# Substitutions at the interface of a minibinder with a DUF4325 protein

The starting design was a 67-residue minibinder that laid its second and third helices across the loops and helices of its target, a DUF4325 domain-containing protein from Burkholderiales.

Target sequence: MISIARDFSLSPAARYRKEGPNSGQRFREELLYPPLAAGQKVIVNLDGAVGYGSSFLEEAFGGLIRSGLTLDELESRLTIESKLATYKNRVWRYIRSAAALARPRG

Starting design: SLYEYALENPEKTPEDLLEAYRKLYPVDEGDDAAADAREDRAFVFLRKVYREREKLKAKKKGGKPNN

Modelled complex:
Amino acid sequence: MISIARDFSLSPAARYRKEGPNSGQRFREELLYPPLAAGQKVIVNLDGAVGYGSSFLEEAFGGLIRSGLTLDELESRLTIESKLATYKNRVWRYIRSAAALARPRG
Amino acid sequence: SLYEYALENPEKTPEDLLEAYRKLYPVDEGDDAAADAREDRAFVFLRKVYREREKLKAKKKGGKPNN
């Protein structure tokens, strides 16, 4: 299980590394993508952080699709835990939107 | 104000404050654009609260006990 508040930052913010140290790009590249790309199941808990902006969530999770993972892989490997259903729903909406834009080759 | 409430009640979590924010500023169900915009405004609000909370903690941690 990855807890963003415990394992990454209490104050996740911004889309790209160049905008700040706690960006969605950094979280995706350092904590999220490697185990998912290796085929592991990953649980991400969103509770306890100050909050999440759309840029962070979209880059961290929609960016998984842009990095080459498929929607099917994420639906089987990635679990989002949140006391707030709206964050979970937003994460999956961003993933699905990115997948629709990516149009897999197969 | 919700900001003053949050500072007067430091035990309130980000989840608590966000729930209160959502009740104060409702959006139409199914309007994803409006919902995202409200959530991004709520995010800005939460960061303001926690920035101020951190300033207060730093002053106490700097060896100035609040008498």

Binder helix 2 lay against target Val50, Leu84, Thr86 and Tyr87. Helix 3 ran from target Arg90 and Arg93, past Ser54, to the loop spanning Val50 to Gly53. All structures and changes in binding described here were computed, and none was measured. Each mutant was built on, and compared with, the best design so far, called the working design. Residues belong to the binder unless assigned to the target.

## Helix 3 and the adjoining face of helix 2

The first mutant was Asp32Pro/Phe43Thr. Asp32 had formed a salt bridge with target Arg93, while Phe43 had covered target Ala13, Gly51, Tyr52 and Gly53. The pair scored above the start and became the working design. Pro32 rested on target Arg93 without the salt bridge, and Thr43 hydrogen-bonded to the backbone of target Tyr52. A small polar side chain may suit this exposed backbone, although neither substitution was tested alone.

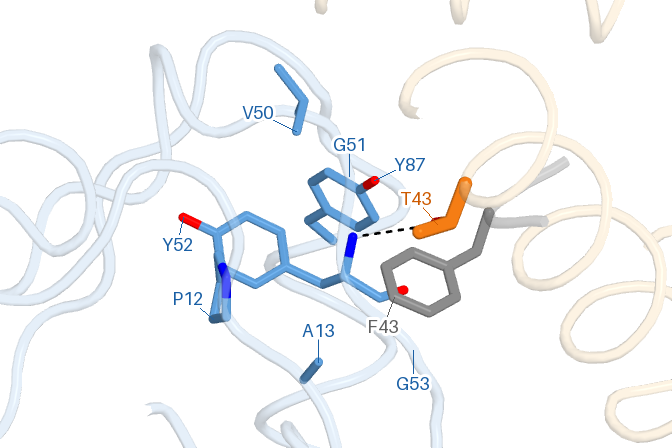
Phe43Thr, with the old side chain in gray, the new one in orange, and target residues including Ala13, Gly51 and Tyr52 in blue. In every panel, a dashed line is a polar contact in that particular model; the description keeps to bonds found in a majority of the models.

Arg22Phe/Leu46Ile replaced a hydrogen-bond partner of target Thr86 and a leucine lying against target Val50. It scored below the working design. Ile46 still met that valine, but Phe22 only grazed the threonine. The lost hydrogen bond was a plausible cost, even though Glu39 gained polar contacts with target Thr86 and Arg90.

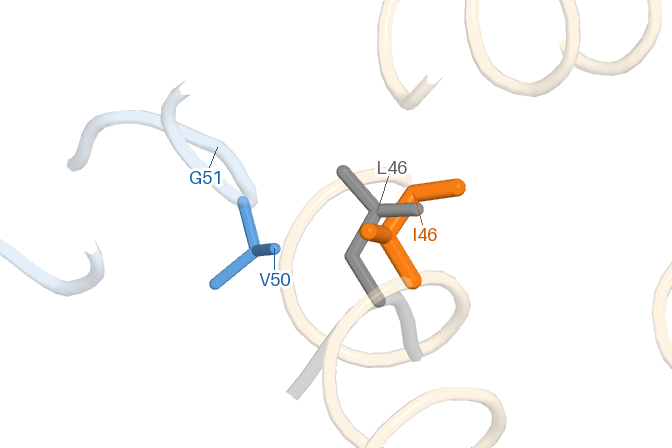
Leu46Ile beside target Val50 and Gly51.

Glu19Leu altered a residue that leaned on target Leu84. The mutant scored about level with the working design and was not kept. Leu19 made the same contact, suggesting that added hydrophobicity offered little here.

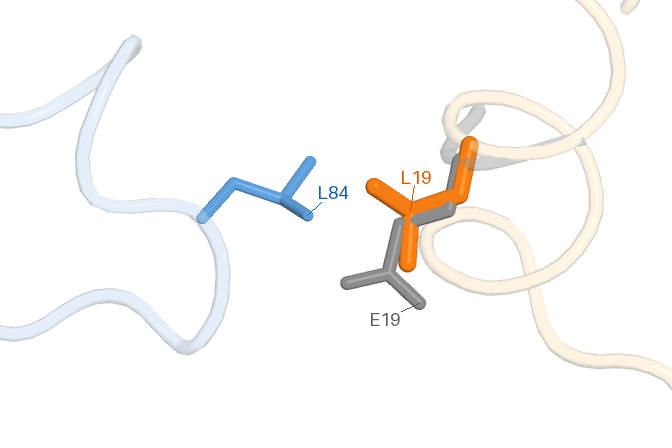
Glu19Leu beside target Leu84.

In Thr43Ser/Arg47Tyr, both original residues had hydrogen-bonded to the target's backbone, Thr43 at Tyr52 and Arg47 at Pro12, Val50 and Gly51. This mutant scored far below the working design and could not be placed reliably on the target. Tyrosine cannot reproduce arginine's array of hydrogen-bond donors, and serine lacks threonine's methyl group, so either loss could have contributed.

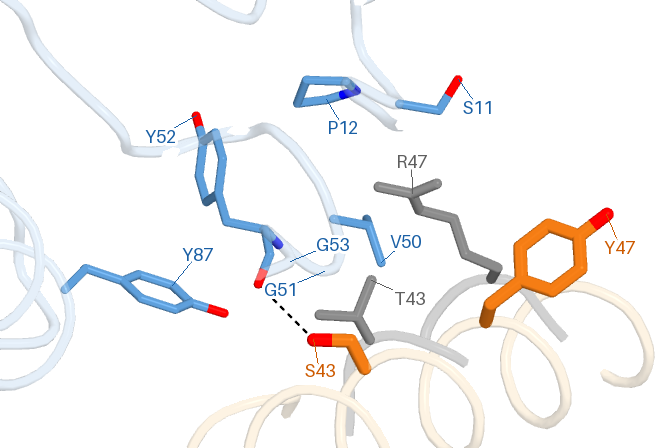
Thr43Ser/Arg47Tyr with target residues including Pro12, Val50, Gly51 and Tyr52.

## Helix 2 near target Gly48 and Lys83

Glu15Tyr removed a glutamate that touched target Asp47, Lys83 and Leu84 and hydrogen-bonded to the backbone of target Gly48. The result scored below the working design. Tyr15 kept the contacts with target Lys83 and Leu84 but lost the hydrogen bond, while Leu18 and Glu19 parted from target Leu84. These losses apparently outweighed any relief from removing a negative charge near target Asp47.

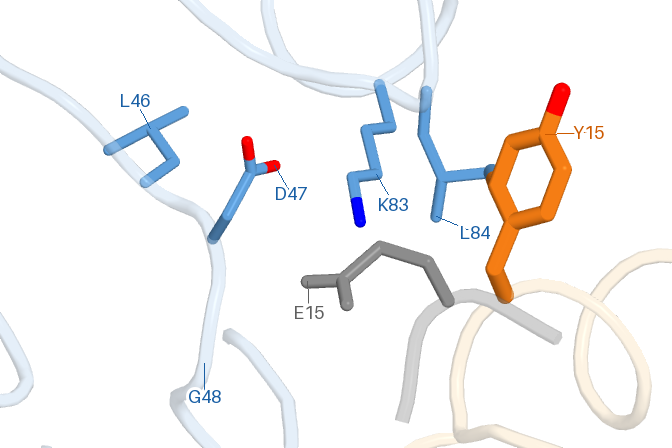
Glu15Tyr among target Asp47, Gly48, Lys83 and Leu84.

Glu15Asp/Arg22Ile shortened the same glutamate and replaced the arginine bonded to target Thr86. It scored below the working design. Asp15 preserved the bond to target Gly48 but no longer reached target Lys83 or Leu84, and Ile22 made no lasting contact. Reduced reach at either position could explain the decline.

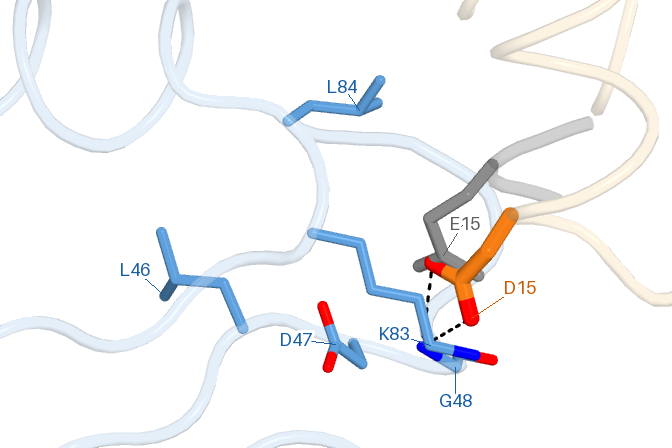
Glu15Asp with target Asp47, Gly48, Lys83 and Leu84.

## Around the target helix from Thr86 to Tyr94

Pro32Tyr/Ala35Val changed the proline resting on target Arg93 and an alanine with no persistent partner. The mutant scored far above the working design, and both substitutions were carried forward. Tyr32 lay against target Arg93, while Val35 just brushed target Thr86 and Arg93. Nearby, Asp36 gained packing against target Tyr94, although Arg22 lost its hydrogen bond. An aromatic ring beside arginine may provide a cation–π interaction, but its share could not be separated from that of the valine or of removing proline.

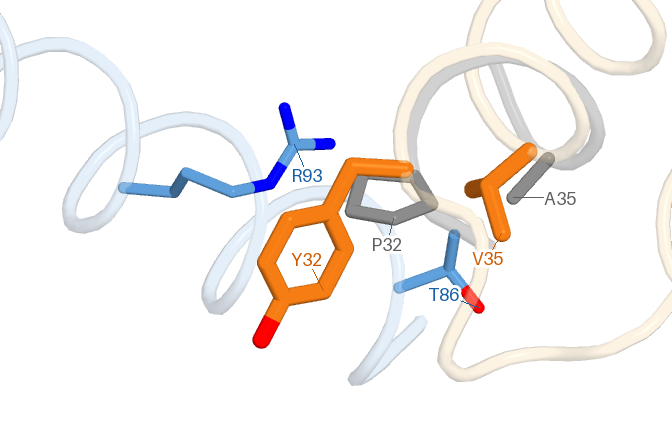
Pro32Tyr/Ala35Val beside target Thr86 and Arg93.

Leu18Ala trimmed a side chain that sat against target Leu84 and Tyr87. Scoring above the working design, this mutant took its place. Ala18 scarcely reached either residue, and a salt bridge to target Arg90 passed from Asp40 to Glu39. The diminished local contact did not itself explain the gain; possibly a smaller residue let the helices settle more comfortably.

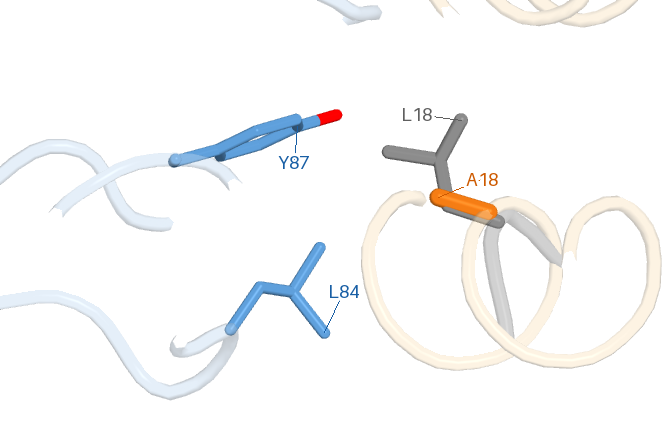
Leu18Ala beside target Leu84 and Tyr87.

Asp40Leu/Tyr50Leu replaced an aspartate hydrogen-bonded to the backbone and side chain of target Ser54, together with a tyrosine lying on target Val50. It scored far below the working design, and no dependable binding arrangement was predicted. Leucine cannot accept hydrogen bonds, which made position 40 the likelier cause, though the substitutions were not separated.

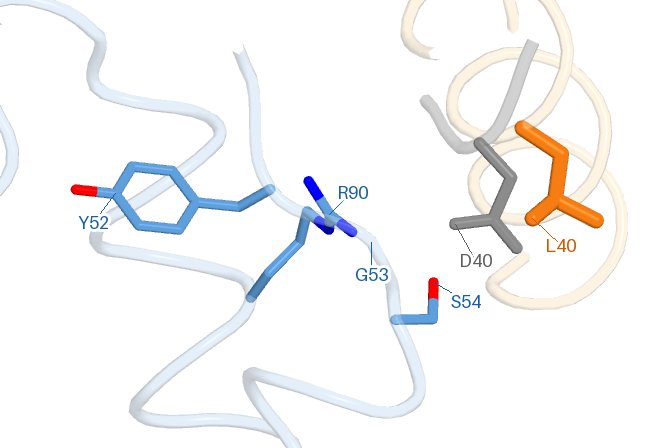
Asp40Leu, laid onto the earlier design's pose, with target Tyr52, Gly53, Ser54 and Arg90.

Glu39Asp shortened a residue that both packed against target Arg90 and paired with its charge. The shorter acid scored below the working design. Asp39 retained the salt bridge and added a hydrogen bond to target Thr86, but the packing disappeared. Glutamate's extra methylene therefore seemed to supply something that charge alone did not.

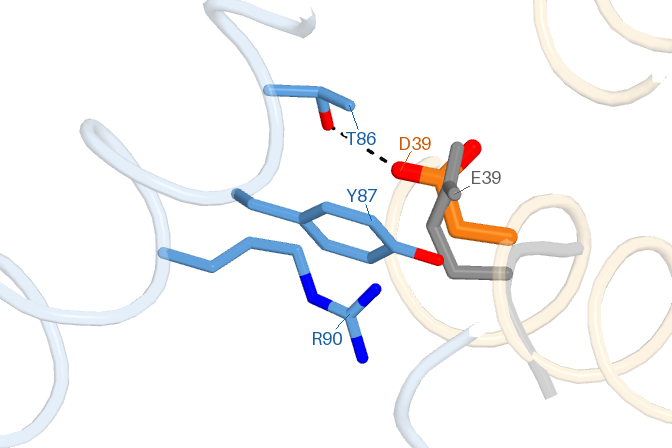
Glu39Asp with target Thr86, Tyr87 and Arg90.

## The helix 2 face over target Leu84

Glu15Ile exchanged the glutamate spanning target Asp47, Gly48, Lys83 and Leu84 for a branched hydrophobic residue. It scored below the working design. Ile15 touched target Lys83 and Leu84 but could not bond to target Gly48, and binder Arg47 lost its hold on target Val50. Together with the tyrosine and aspartate mutants, this suggested that position 15 needed both length and a well-placed hydrogen-bond acceptor.

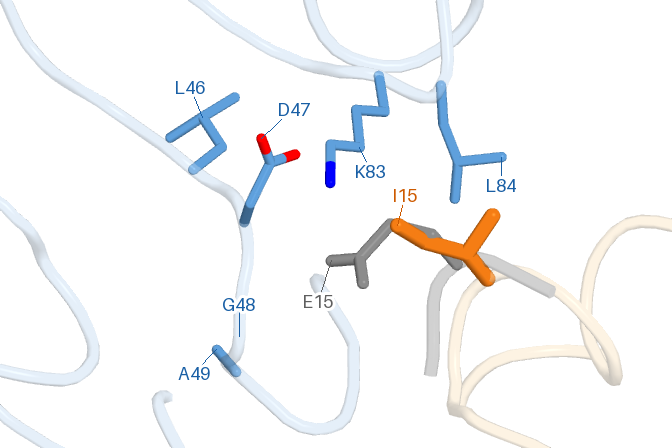
Glu15Ile among target Asp47, Gly48, Ala49, Lys83 and Leu84.

Ala18Lys/Arg22Gln altered the alanine at the fringe of target Leu84 and Tyr87 and the arginine now resting on target Thr86. The combination scored below the working design. Lys18 restored packing on the first two and bonded to the backbone of target Ala49, while Gln22 bonded to target Thr86. However, Glu39 lost its salt bridge and Asp36 its packing on target Tyr94. Renewed bulk at position 18 may have displaced helix 3, consistent with Leu18Ala, though Gln22 could also have contributed.

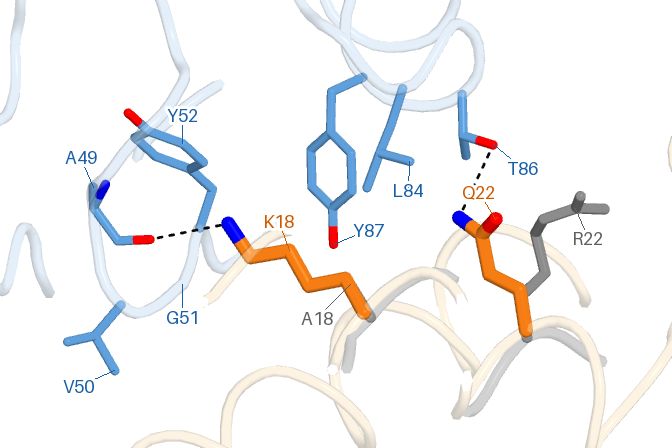
Ala18Lys/Arg22Gln with target residues including Ala49, Leu84, Thr86 and Tyr87.

## Helix 3 from the target arginines to the Val50 loop

In Asp36Gln/Tyr50Val, the original aspartate had formed salt bridges with target Arg90 and Arg93 and a hydrogen bond with target Tyr94, and the tyrosine had covered target Val50. The mutant scored far below the working design, and its position on the target was uncertain. Neutralizing an acid between two arginines was probably costly, although this pair alone could not exclude an effect of the smaller residue at position 50.

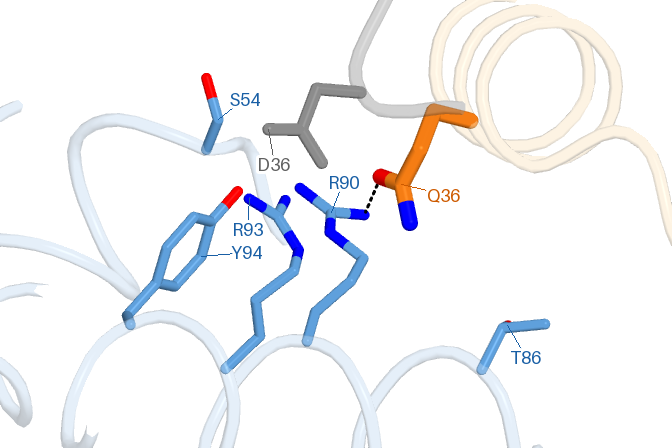
Asp36Gln with target Ser54, Thr86, Arg90, Arg93 and Tyr94.

Thr43Asn changed the residue that fitted against target Gly51 and Tyr52 and bonded to the latter's backbone. It scored far below the working design. Asn43 kept that bond but lost contact with target Gly51, while Arg47 lost its bond to target Pro12 and Glu39 its salt bridge. Threonine's compact, branched shape thus appeared to matter beyond its polarity.

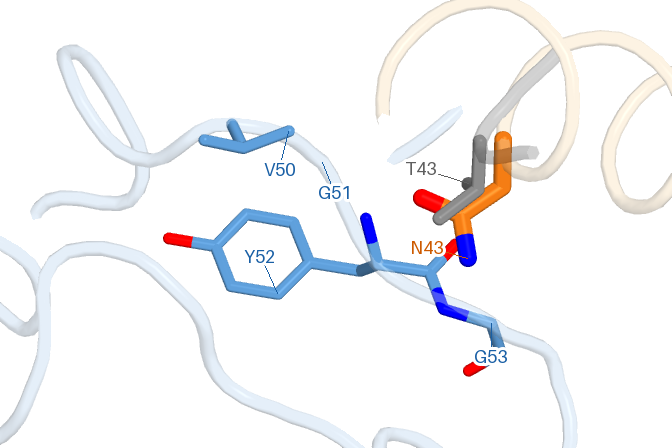
Thr43Asn beside target Val50, Gly51, Tyr52 and Gly53.

Arg47Glu reversed the charge of a residue that lay on target Ser11 and Val50 and bonded to the backbone of target Pro12, Val50 and Gly51. The reversal scored far below the working design. Glu47 made only glancing contacts, presumably because a carboxylate cannot donate hydrogen bonds to backbone carbonyls and tends to be repelled by them.

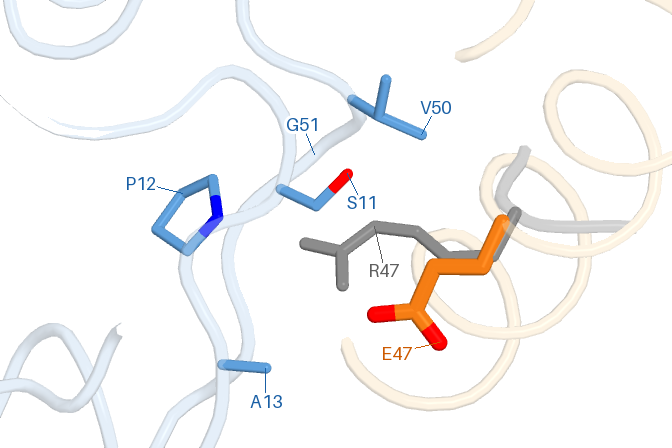
Arg47Glu with target Ser11, Pro12, Ala13, Val50 and Gly51.

Leu46Asn put an amide where leucine had touched target Val50. The mutant scored roughly on a par with the working design, which was retained. Asn46 maintained the contact and added a hydrogen bond to that valine's backbone. Any benefit may have been offset by the cost of desolvating the amide or by the loss of the Glu39 salt bridge.

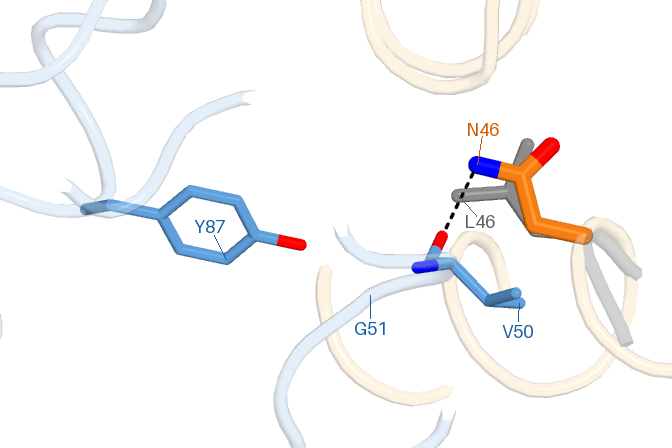
Leu46Asn with target Val50, Gly51 and Tyr87.

Glu39Asp/Tyr50Val shortened the residues lying against target Arg90 and Val50, respectively. It scored below the working design. Asp39 again kept its salt bridge without the packing, and the new valine still met target Val50. Because the outcome resembled that of Glu39Asp alone, Tyr50Val seemed comparatively mild, pointing to Asp36Gln as the main liability in the earlier pairing.

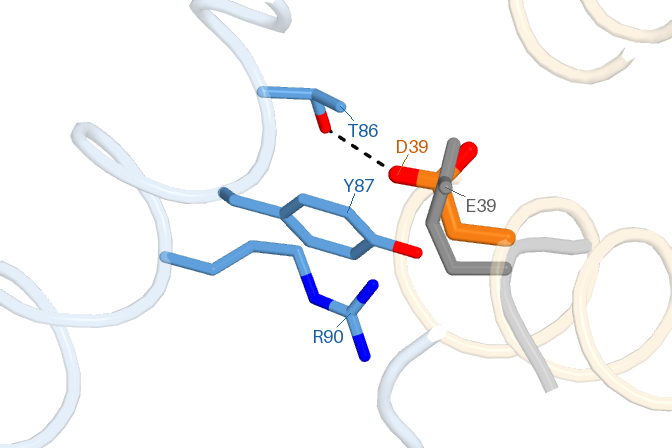
Glu39Asp beside target Thr86, Tyr87 and Arg90.

## The interface as a whole

The best design carried Leu18Ala/Asp32Tyr/Ala35Val/Phe43Thr. It scored far above the start, and its interface was predicted with confidence.

Final design: SLYEYALENPEKTPEDLAEAYRKLYPVDEGDYAAVDAREDRATVFLRKVYREREKLKAKKKGGKPNN

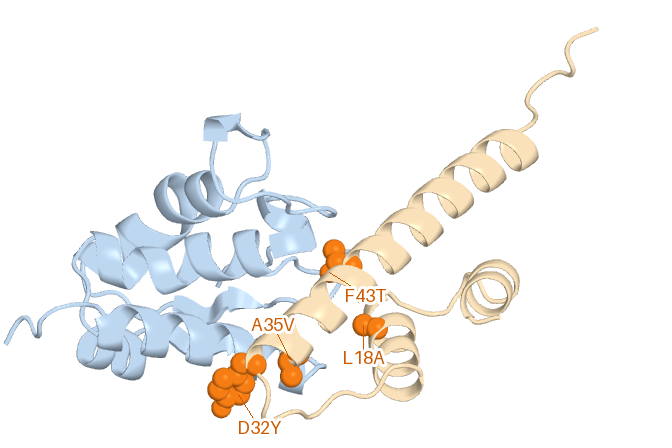
The final complex, with the target in pale blue, the binder in pale orange, and side chains that differ from the start as orange spheres.

The predictions favored an interface carried chiefly by helix 3. Its acidic residues were Asp36, facing target Arg90, Arg93 and Tyr94; Glu39, long enough to lie along target Arg90; and Asp40, hydrogen-bonded to target Ser54. Against the backbone of the target loops, they favored a compact threonine at position 43 and the donors of arginine at 47. Tyrosine at 32 and valine at 35 were favored as a pair near target Arg93. On helix 2, the preferred residues were glutamate at 15, despite the nearby like charge, and a small side chain at 18. Arg22 was best retained, though it was never varied alone, whereas positions 19 and 46 each tolerated a change of polarity.

For predicted binding, the changes to avoid were neutralizing or shortening the acids at 15 and 39, restoring bulk at 18, placing a larger residue at 43, and removing the arginine at 47. Paired substitutions likewise argued against giving up the aspartates at 36 and 40.